The target is a bacterial DUF4031 domain-containing protein: MAVYVDSLEEWGWVLRGRVVRSCHLFCDSVDLSELHDLASRIGMRRSWFQTSRAAPHYDLTAARRAAAVQLGAIEVGRRDAVEIWRARRAAVAAVQDEQ

The starting binder is an antibody Fv: VH: EVKLEESGGGLVQAGGSMKLSCVASGFTLSDYFMNWVRQSPEKGLEWVAEIQSEDFLGATHYAESVKGRFSISRDDSRSTVYLQMNNLRAEDTGIYYCTRALSKNLLAMAYWGQGTSVTVSS VL: DIVLTQSPASLAVSPGQRATISCRPSESDEDEPVQGLNWFQQKPGQPPKLLIYALPYRASGVPARFTGSGSGTDFSLNIHPMEEDDIAMYFCQQRHKGVNTFGGGTKLEIK

Computed backbone of the complex, before any changes:
């Protein structure tokens, strides 16, 4: 139910010939619809979505991070982000086990 | 000093299996993205598999050409990355390199081992 | 999957002159961020060596005569001035959605 952004860091992204800092936009829910909704509202293309099993996310530049925060994304540190990803992975596994 | 040392290569029949090892020293293995990259005269450099740092929960990715046949893993207590290769084909022949990312966040493959040779005969 | 097309496949350059190697991704969009566009050098009997990462940055110990540039549509590696020690194979590389792709390579020789 919540969408998060972590800290801007240098992850090796380049845009229009310039190195940019980026952060991760992610959620705590098995259902990714709110994540995709918020991403669309800040101008992210769905094709930019990273489908990592452990940490499904979008990579945001500073301007889009600020826009995400204005739309209600919660700012978290690196440690908290990892714990949120770990908890989500466990929730995904629990849903798959019931099926 | 960062060091990567591959082993386990050799000659194997098509359809067979082989397990490669990459012993790492000079850094904490789980802090970095690690990859296997292979090279042959015909195909050049070809990425094979990635295992991500523990910050990304050790998630794995595979080249389409090896998906379902190869498995990357790591054993942090032995500071070793593995590549399990099953149902080997002639086109899997090449030199297999283990690589480490430049830093925890910068994923460019900055450190390479000397490689181990794999030959798949028909 | 992204394909990286390098050109030329082979290049001979006189010492002191400029060598330029091109790398073009099969899918390119100036508005799409790119992760990587890295360059590697490989001499016979050795593993690849990282030269350039994240487009313009030189890896530790790489001389200033190596420069990387470009955008999401076309990238290049420049070597100026060309030196005899620069005889090698050169590869570009990009990461896209967790998939790493190498270019086909360019052989650089002394003219």
């Amino acid at each position: 139910m919540a969408v998060y952004v972590d800290s801007l860091e240098e992850w090796g992204w380049v845009l229009r010939g310039r190195v940019v800092r980026s952060c991760h936009l992610f959620c705590d829910s098995v259902d990714l619809s709110e994540l995709h909704d918020l991403a669309s509202r800040i101008g992210m293309r769905r094709s930019w979505f990273q489908t990592s099993r452990a940490a499904p996310h979008y990579d945001l530049t500073a301007a889009r991070r600020a826009a995400a925060v204005q739309l209600g994304a919660i700012e978290v540190g690196r440690r908290d982000a990892v714990e949120i990803w770990r908890a989500r992975r466990a929730a995904v596994a629990a849903v798959q086990d019931e099926q | 000093e960062v060091k990567l040392e591959e082993s386990g290569g050799g000659l194997v029949q098509a359809g067979g299996s082989m397990k490669l090892s990459c012993v790492a020293s000079g850094f904490t293995l789980s802090d970095y993205f690690m990859n296997w990259v292979r090279q042959s005269p015909e195909k050049g450099l070809e990425w094979v598999a990635e295992i991500q740092s523990e910050d990304f929960l050790g998630a794995t990715h595979y080249a389409e050409s090896v998906k379902g046949r190869f498995s990357i893993s790591r054993d942090d207590s032995r500071s070793t990355v593995y590549l399990q290769m099953n149902n080997l084909r002639a086109e899997d022949t090449g030199i297999y390199y283990c690589t480490r990312a430049l830093s925890k966040n910068l994923l460019a493959m900055a450190y390479w081992g000397q490689g181990t040779s794999v030959t798949v005969s028909s | 999957d992204i394909v990286l097309t390098q050109s030329p496949a082979s290049l001979a350059v006189s010492p002191g002159q400029r060598a330029t190697i091109s790398c073009r991704p099969s899918e390119s969009d100036e508005d799409e961020p790119v992760q990587g566009l890295n360059w590697f050098q490989q001499k016979p009997g050795q593993p690849p060596k990282l030269l350039i990462y994240a487009l313009p940055y030189r890896a530790s110990g790489v001389p200033a005569r190596f420069t990387g540039s470009g955008s999401g549509t076309d990238f290049s590696l420049n070597i100026h001035p060309m030196e005899e020690d620069d005889i090698a194979m050169y590869f570009c590389q990009q990461r896209h959605k967790g998939v790493n792709t190498f270019g086909g390579g360019t052989k650089l020789e002394i003219k």

The site centers on a target loop running from Glu9 to Val20, rich in tryptophan and hydrophobic side chains, with helices nearby. Binder residues are labeled heavy or light and numbered sequentially along each chain, and unlabeled residues belong to the target. Every structure and outcome here comes from computer prediction, with nothing measured in a lab.

At the start, heavy CDR-H2 rests against the helix carrying Val82, Trp85, Arg86 and Arg89, while heavy CDR-H3 meets Glu9 and Trp11. Light CDR-L1 runs along Trp11 to Arg16 and reaches Arg45 and Trp48. Light CDR-L2 covers Gly12, Val14, Gly17 and Val19, and light CDR-L3 meets Ser47 and Gln50. This design is the current lead until a variant beats it.

The first variant changes light glutamine 35 to serine and light lysine 97 to asparagine, and its predicted affinity is similar to the current lead's. Light Gln35 hydrogen-bonds to the Trp11 backbone and lies against Trp13, whereas the shorter serine only grazes Gly12 and Trp13. Light Asn97 keeps the lysine's hydrogen bond to the Ser47 backbone and turns a packing contact with Gln50 into a hydrogen bond. Neither edit is kept.

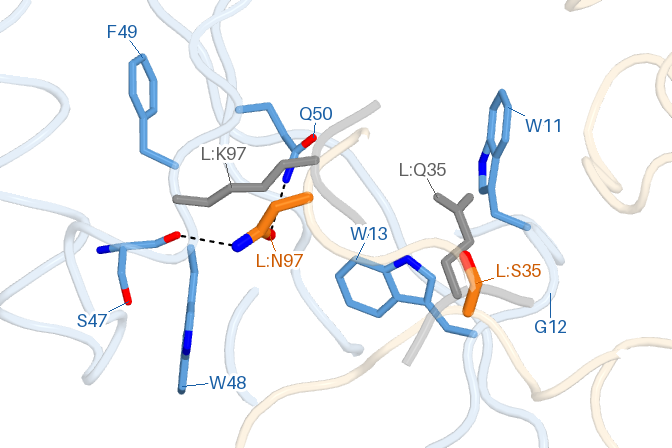
Light glutamine 35 to serine and light lysine 97 to asparagine near target Trp11, Trp13, Ser47 and Gln50, with old side chains gray, new ones orange and target residues blue. Each close-up shows one of several predicted models, with close polar atoms joined by dashes; the text follows the consensus of the predictions, so the two can differ.

With light glutamine 35 to serine as the only edit, predicted affinity holds steady. The serine still leans on Trp13 but gives up the bond to the Trp11 backbone, which suggests that this bond contributes little.

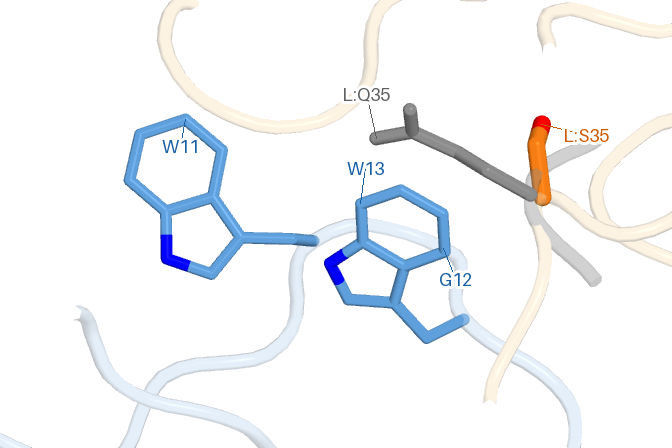
Light glutamine 35 to serine, beside target Trp11, Gly12 and Trp13.

The way I see it, heavy asparagine 105 to leucine is a large predicted loss for binding. The asparagine, in CDR-H3, hydrogen-bonds to Glu9 while resting on Trp11. Leucine is close in size but has no polar group to offer a carboxylate, a plausible cause. The variant yields no reliable bound structure, so its contacts can't be read.

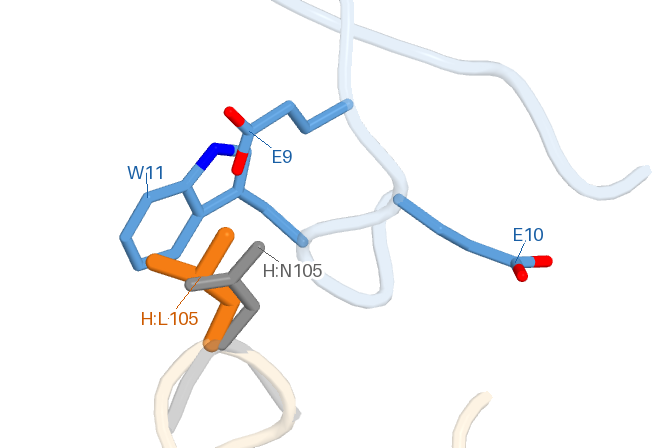
Heavy asparagine 105 to leucine, overlaid on the earlier design's pose near target Glu9, Glu10 and Trp11.

A variant pairing heavy asparagine 105 to tyrosine with light proline 33 to phenylalanine has far lower predicted affinity than the current lead. Again, the model cannot place the antibody with confidence. Bulky rings replace both the partner of Glu9 and a compact proline that sits on Trp13 and Leu15. The heavy-chain edit is suspect given the leucine result, but the two effects can't be separated.

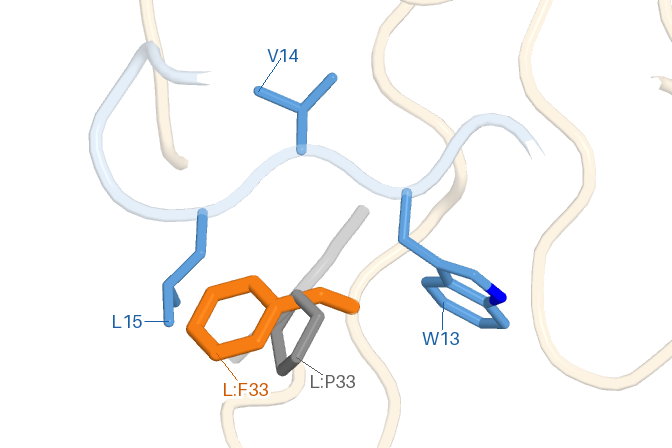
Light proline 33 to phenylalanine, overlaid on the earlier design's pose near target Trp13, Val14 and Leu15.

Next the binder takes heavy leucine 106 to isoleucine and light aspartate 29 to isoleucine, and its predicted affinity falls. Heavy Ile106 settles against Trp11, which the leucine only brushed. Light Ile29, however, forfeits the aspartate's salt bridge to Arg45 and finds no stable partner.

Contacts shift along CDR-L1 too. Light Glu30 picks up Arg16 and the Gly17 backbone, light Pro33 trades Leu15 for Asp59, light Gln35 leaves Trp13, and light Asp31 loses its salt bridge to Arg16. That disturbance may explain the drop, though neither edit is tested alone.

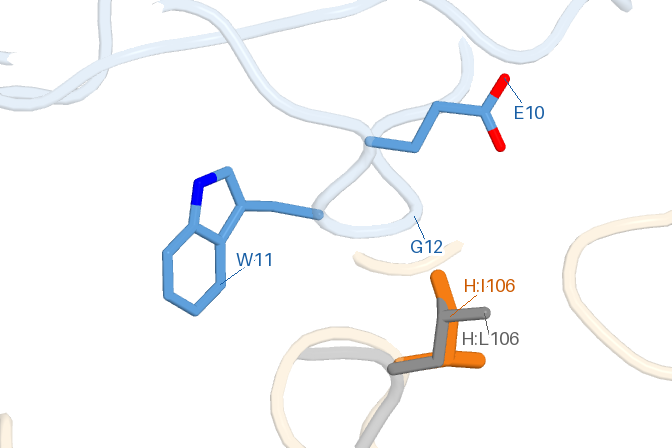
Heavy leucine 106 to isoleucine, beside target Glu10, Trp11 and Gly12.

I read heavy leucine 107 to phenylalanine as a predicted gain for binding. The leucine makes no consistent contact with the target, while the phenylalanine reaches Trp11, already flanked by heavy Phe56 and heavy Asn105. A longer, flat ring probably helps by burying more of the tryptophan's broad face. This variant becomes the current lead.

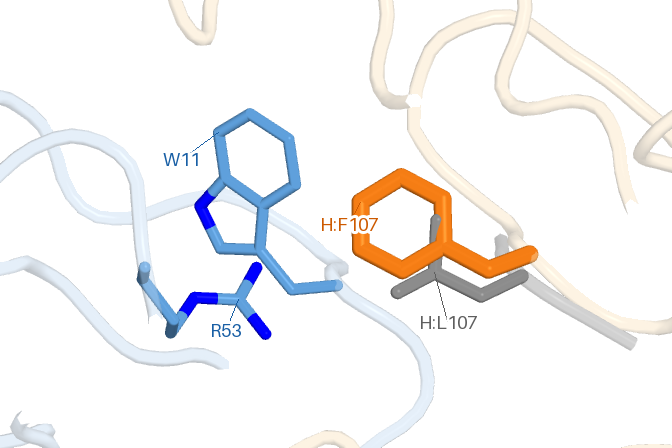
Heavy leucine 107 to phenylalanine, with target Trp11 and Arg53.

The variant with heavy glutamate 54 to methionine is predicted to bind about as well as the current lead. The glutamate, in CDR-H2, only skims Val82 and Arg86, and the methionine skims Val82 alone. A hydrophobic side chain seems to have little to bury out here, and the glutamate stays.

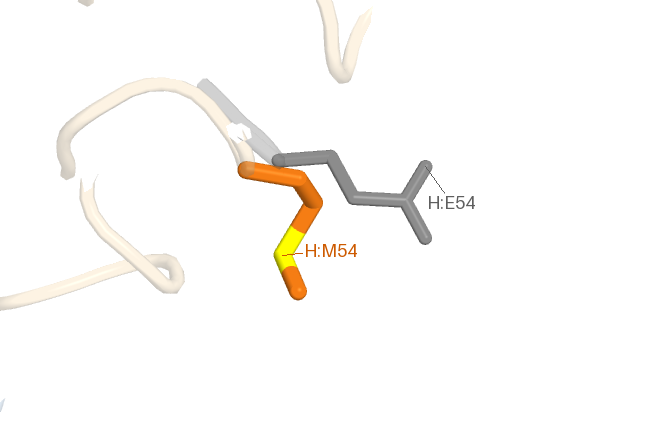
Heavy glutamate 54 to methionine, with no target residue near enough to be drawn.

When the edit is light glutamate 32 to lysine, predicted affinity stays level. Both residues lie against Trp48, presumably using the hydrocarbon part of the side chain, which would explain why reversing the charge matters so little. Elsewhere, light Gly36 gains a backbone hydrogen bond with Gly12, and light Asp29 loses its salt bridge to Arg45. The lead is unchanged.

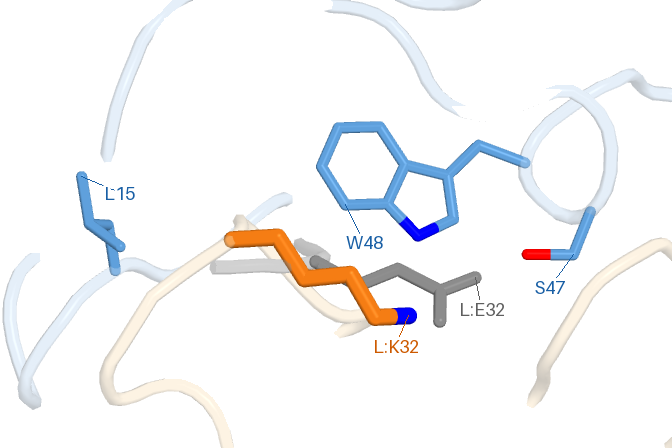
Light glutamate 32 to lysine, near target Leu15, Ser47 and Trp48.

To my eye, heavy asparagine 105 to proline is a predicted loss for binding. Proline keeps the contact with Trp11 but cannot donate a hydrogen bond to Glu9. A new bond from the light Glu30 backbone to Arg16 apparently fails to compensate. The drop is smaller than with leucine, for reasons the contacts don't reveal.

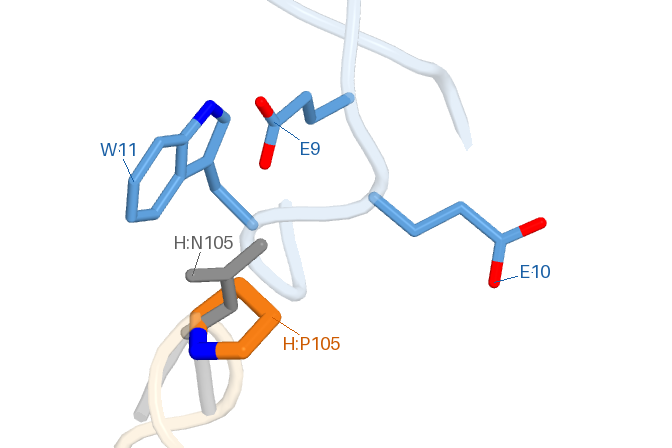
Heavy asparagine 105 to proline, near target Glu9, Glu10 and Trp11.

Compared with the current lead, the variant carrying light aspartate 31 to tyrosine has lower predicted affinity. The aspartate forms salt bridges with Arg16 and Arg45 and also touches Trp48. Tyrosine merely rests against Arg16, although light Gly36 gains a backbone bond with Gly12. A neutral ring is likely a poor substitute for a negative charge between arginines.

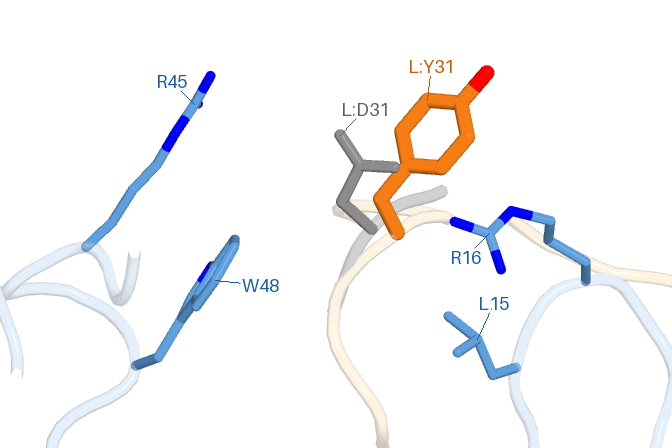
Light aspartate 31 to tyrosine, among target Leu15, Arg16, Arg45 and Trp48.

The binder is then modified through light proline 33 to methionine, and its predicted affinity rises. Methionine keeps the proline's contacts with Trp13 and Leu15 and extends to Val20 and Asp59, while the light Glu30 backbone bonds to Arg16. The long, flexible side chain appears to fill a largely hydrophobic hollow that proline only caps. This variant, which retains heavy Phe107, is now the current lead.

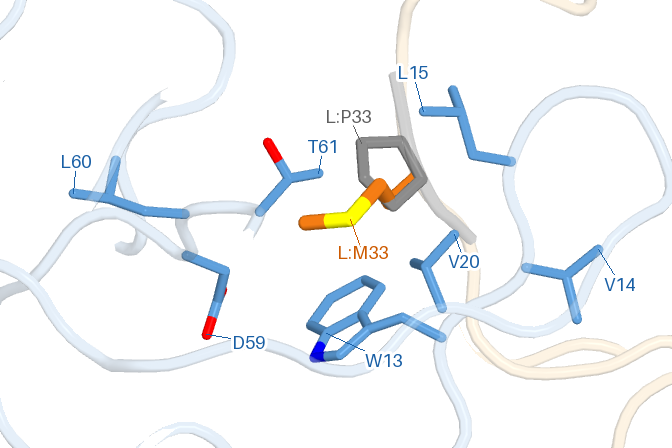
Light proline 33 to methionine, with target Trp13, Leu15, Val20 and Asp59.

As I see it, light leucine 55 to phenylalanine makes no real difference to predicted binding. The leucine, in CDR-L2, touches Val14 and Gly17, and the ring keeps only Gly17. Meanwhile, light Met33 adds contacts with Ser22, Leu60 and Thr61. The changes may offset each other, and the leucine remains.

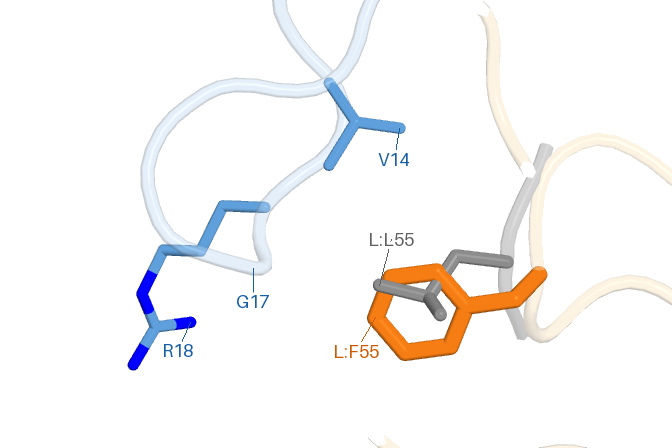
Light leucine 55 to phenylalanine, near target Val14, Gly17 and Arg18.

Another variant makes heavy asparagine 105 to leucine, this time in the current lead, and predicted affinity is far lower. Now there is a structure to inspect: leucine presses against Glu9 and Trp11 with no hydrogen bond. Heavy Asp55 also slips off Val82, while light Gly36 gains the backbone bond with Gly12. Covering a carboxylate with hydrocarbon is costly, which probably accounts for much of the loss.

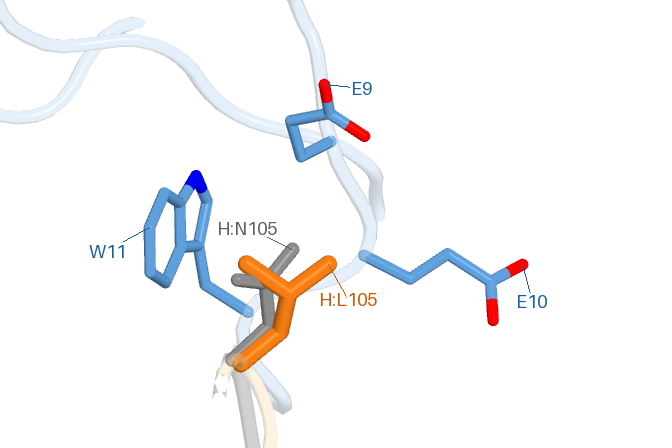
Heavy asparagine 105 to leucine, against target Glu9, Glu10 and Trp11.

With heavy phenylalanine 56 to leucine, the binder's predicted affinity falls sharply. The phenylalanine sits among Trp11, His24 and Trp85, linking the target's loop, a strand and a helix. Leucine holds on to Trp85 alone. Hydrophobicity by itself seems insufficient in this aromatic pocket, where the ring's breadth lets it touch every side.

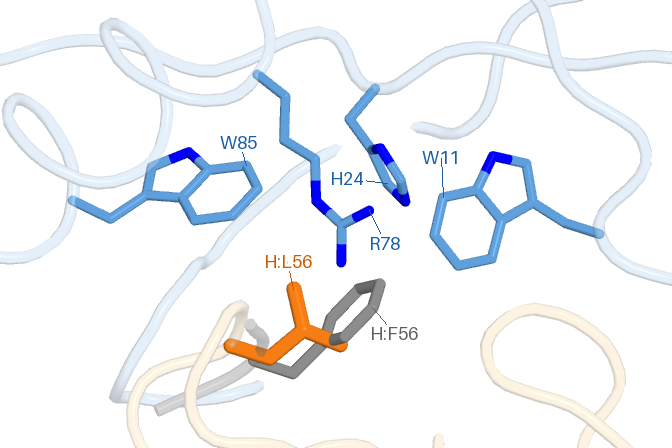
Heavy phenylalanine 56 to leucine, among target Trp11, His24, Arg78 and Trp85.

By my reading, heavy asparagine 105 to aspartate is a large predicted loss for binding, and no dependable bound structure emerges. The shape is almost unchanged, but the amide that bonds to Glu9 becomes a negative charge next to Glu9 and Glu10. Repulsion on top of a missing hydrogen bond donor is the likely explanation.

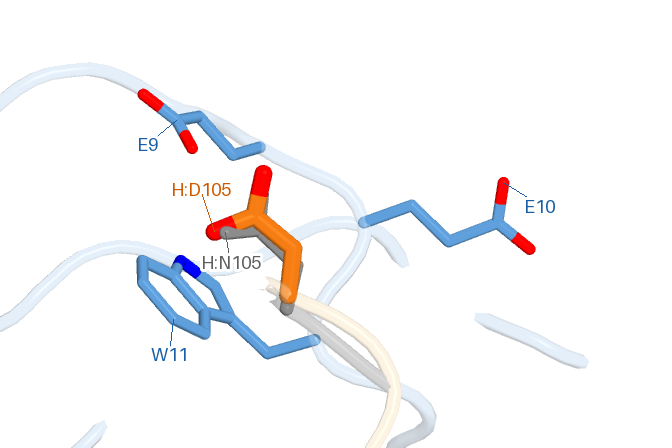
Heavy asparagine 105 to aspartate, overlaid on the earlier design's pose near target Glu9, Glu10 and Trp11.

A variant combining light glutamate 32 to lysine with light proline 56 to phenylalanine has higher predicted affinity than the current lead. The lysine keeps the contact with Trp48. Light Phe56 lies across Gly17 and Val19, where proline hardly reached Val19. Light Leu37 now meets Val14 and light Lys97 bonds to the Phe49 backbone, while light Leu55 leaves Gly17 and the light Glu30 backbone releases Arg16.

Since the lysine alone was neutral in an earlier lead, the new ring is the likelier source of the gain. It is never tested by itself, though, so the edits may cooperate. Both are kept.

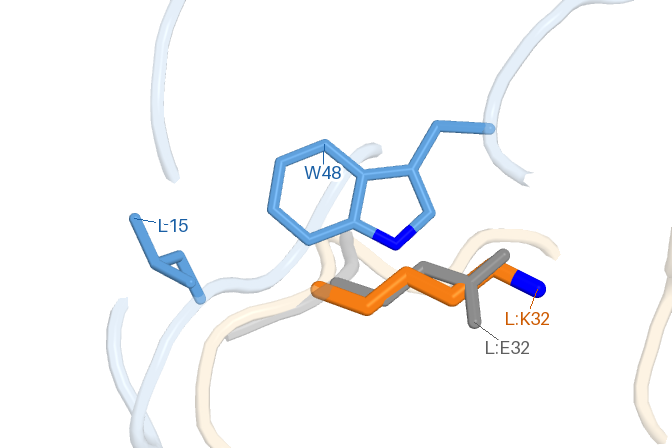
Light glutamate 32 to lysine, beside target Leu15 and Trp48.

That variant is the best overall, with a confidently modeled interface and far better predicted binding than the start. It carries heavy Phe107 and light Lys32, Met33 and Phe56: VH: EVKLEESGGGLVQAGGSMKLSCVASGFTLSDYFMNWVRQSPEKGLEWVAEIQSEDFLGATHYAESVKGRFSISRDDSRSTVYLQMNNLRAEDTGIYYCTRALSKNLFAMAYWGQGTSVTVSS VL: DIVLTQSPASLAVSPGQRATISCRPSESDEDKMVQGLNWFQQKPGQPPKLLIYALFYRASGVPARFTGSGSGTDFSLNIHPMEEDDIAMYFCQQRHKGVNTFGGGTKLEIK

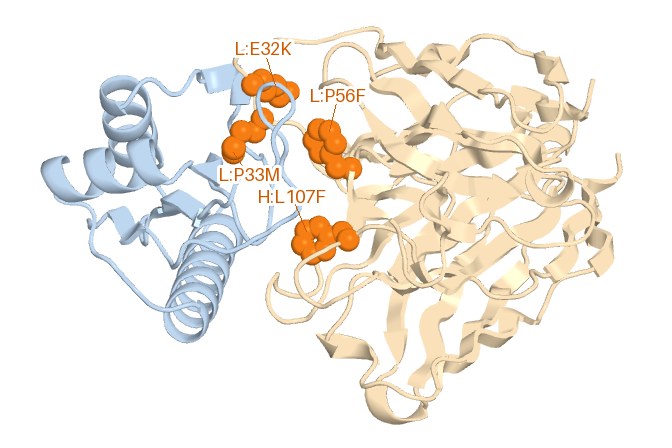
The whole final complex, with the target pale blue, the binder pale orange and side chains that differ from the start as orange spheres.

For this target, the predictions favor aromatic rings around Trp11: phenylalanine at heavy 56, which also meets His24 and Trp85, and another at heavy 107. They favor asparagine at heavy 105 as a neutral hydrogen bond donor to Glu9, and an acid at light 31 between Arg16 and Arg45. They also reward a long, flexible hydrophobic residue at light 33 and probably a ring at light 56, over Gly17 and Val19. Heavy Leu57 on the Trp85 helix and light Val34's backbone bond with Val14 are present at both start and finish, but go untested.

Heavy 54 and light 32, 35, 55 and 97 tolerate the replacements tried. The edits to avoid, by these predictions, are those that put a hydrophobic or acidic residue against Glu9, shrink the ring at heavy 56, or remove the charge from light 31.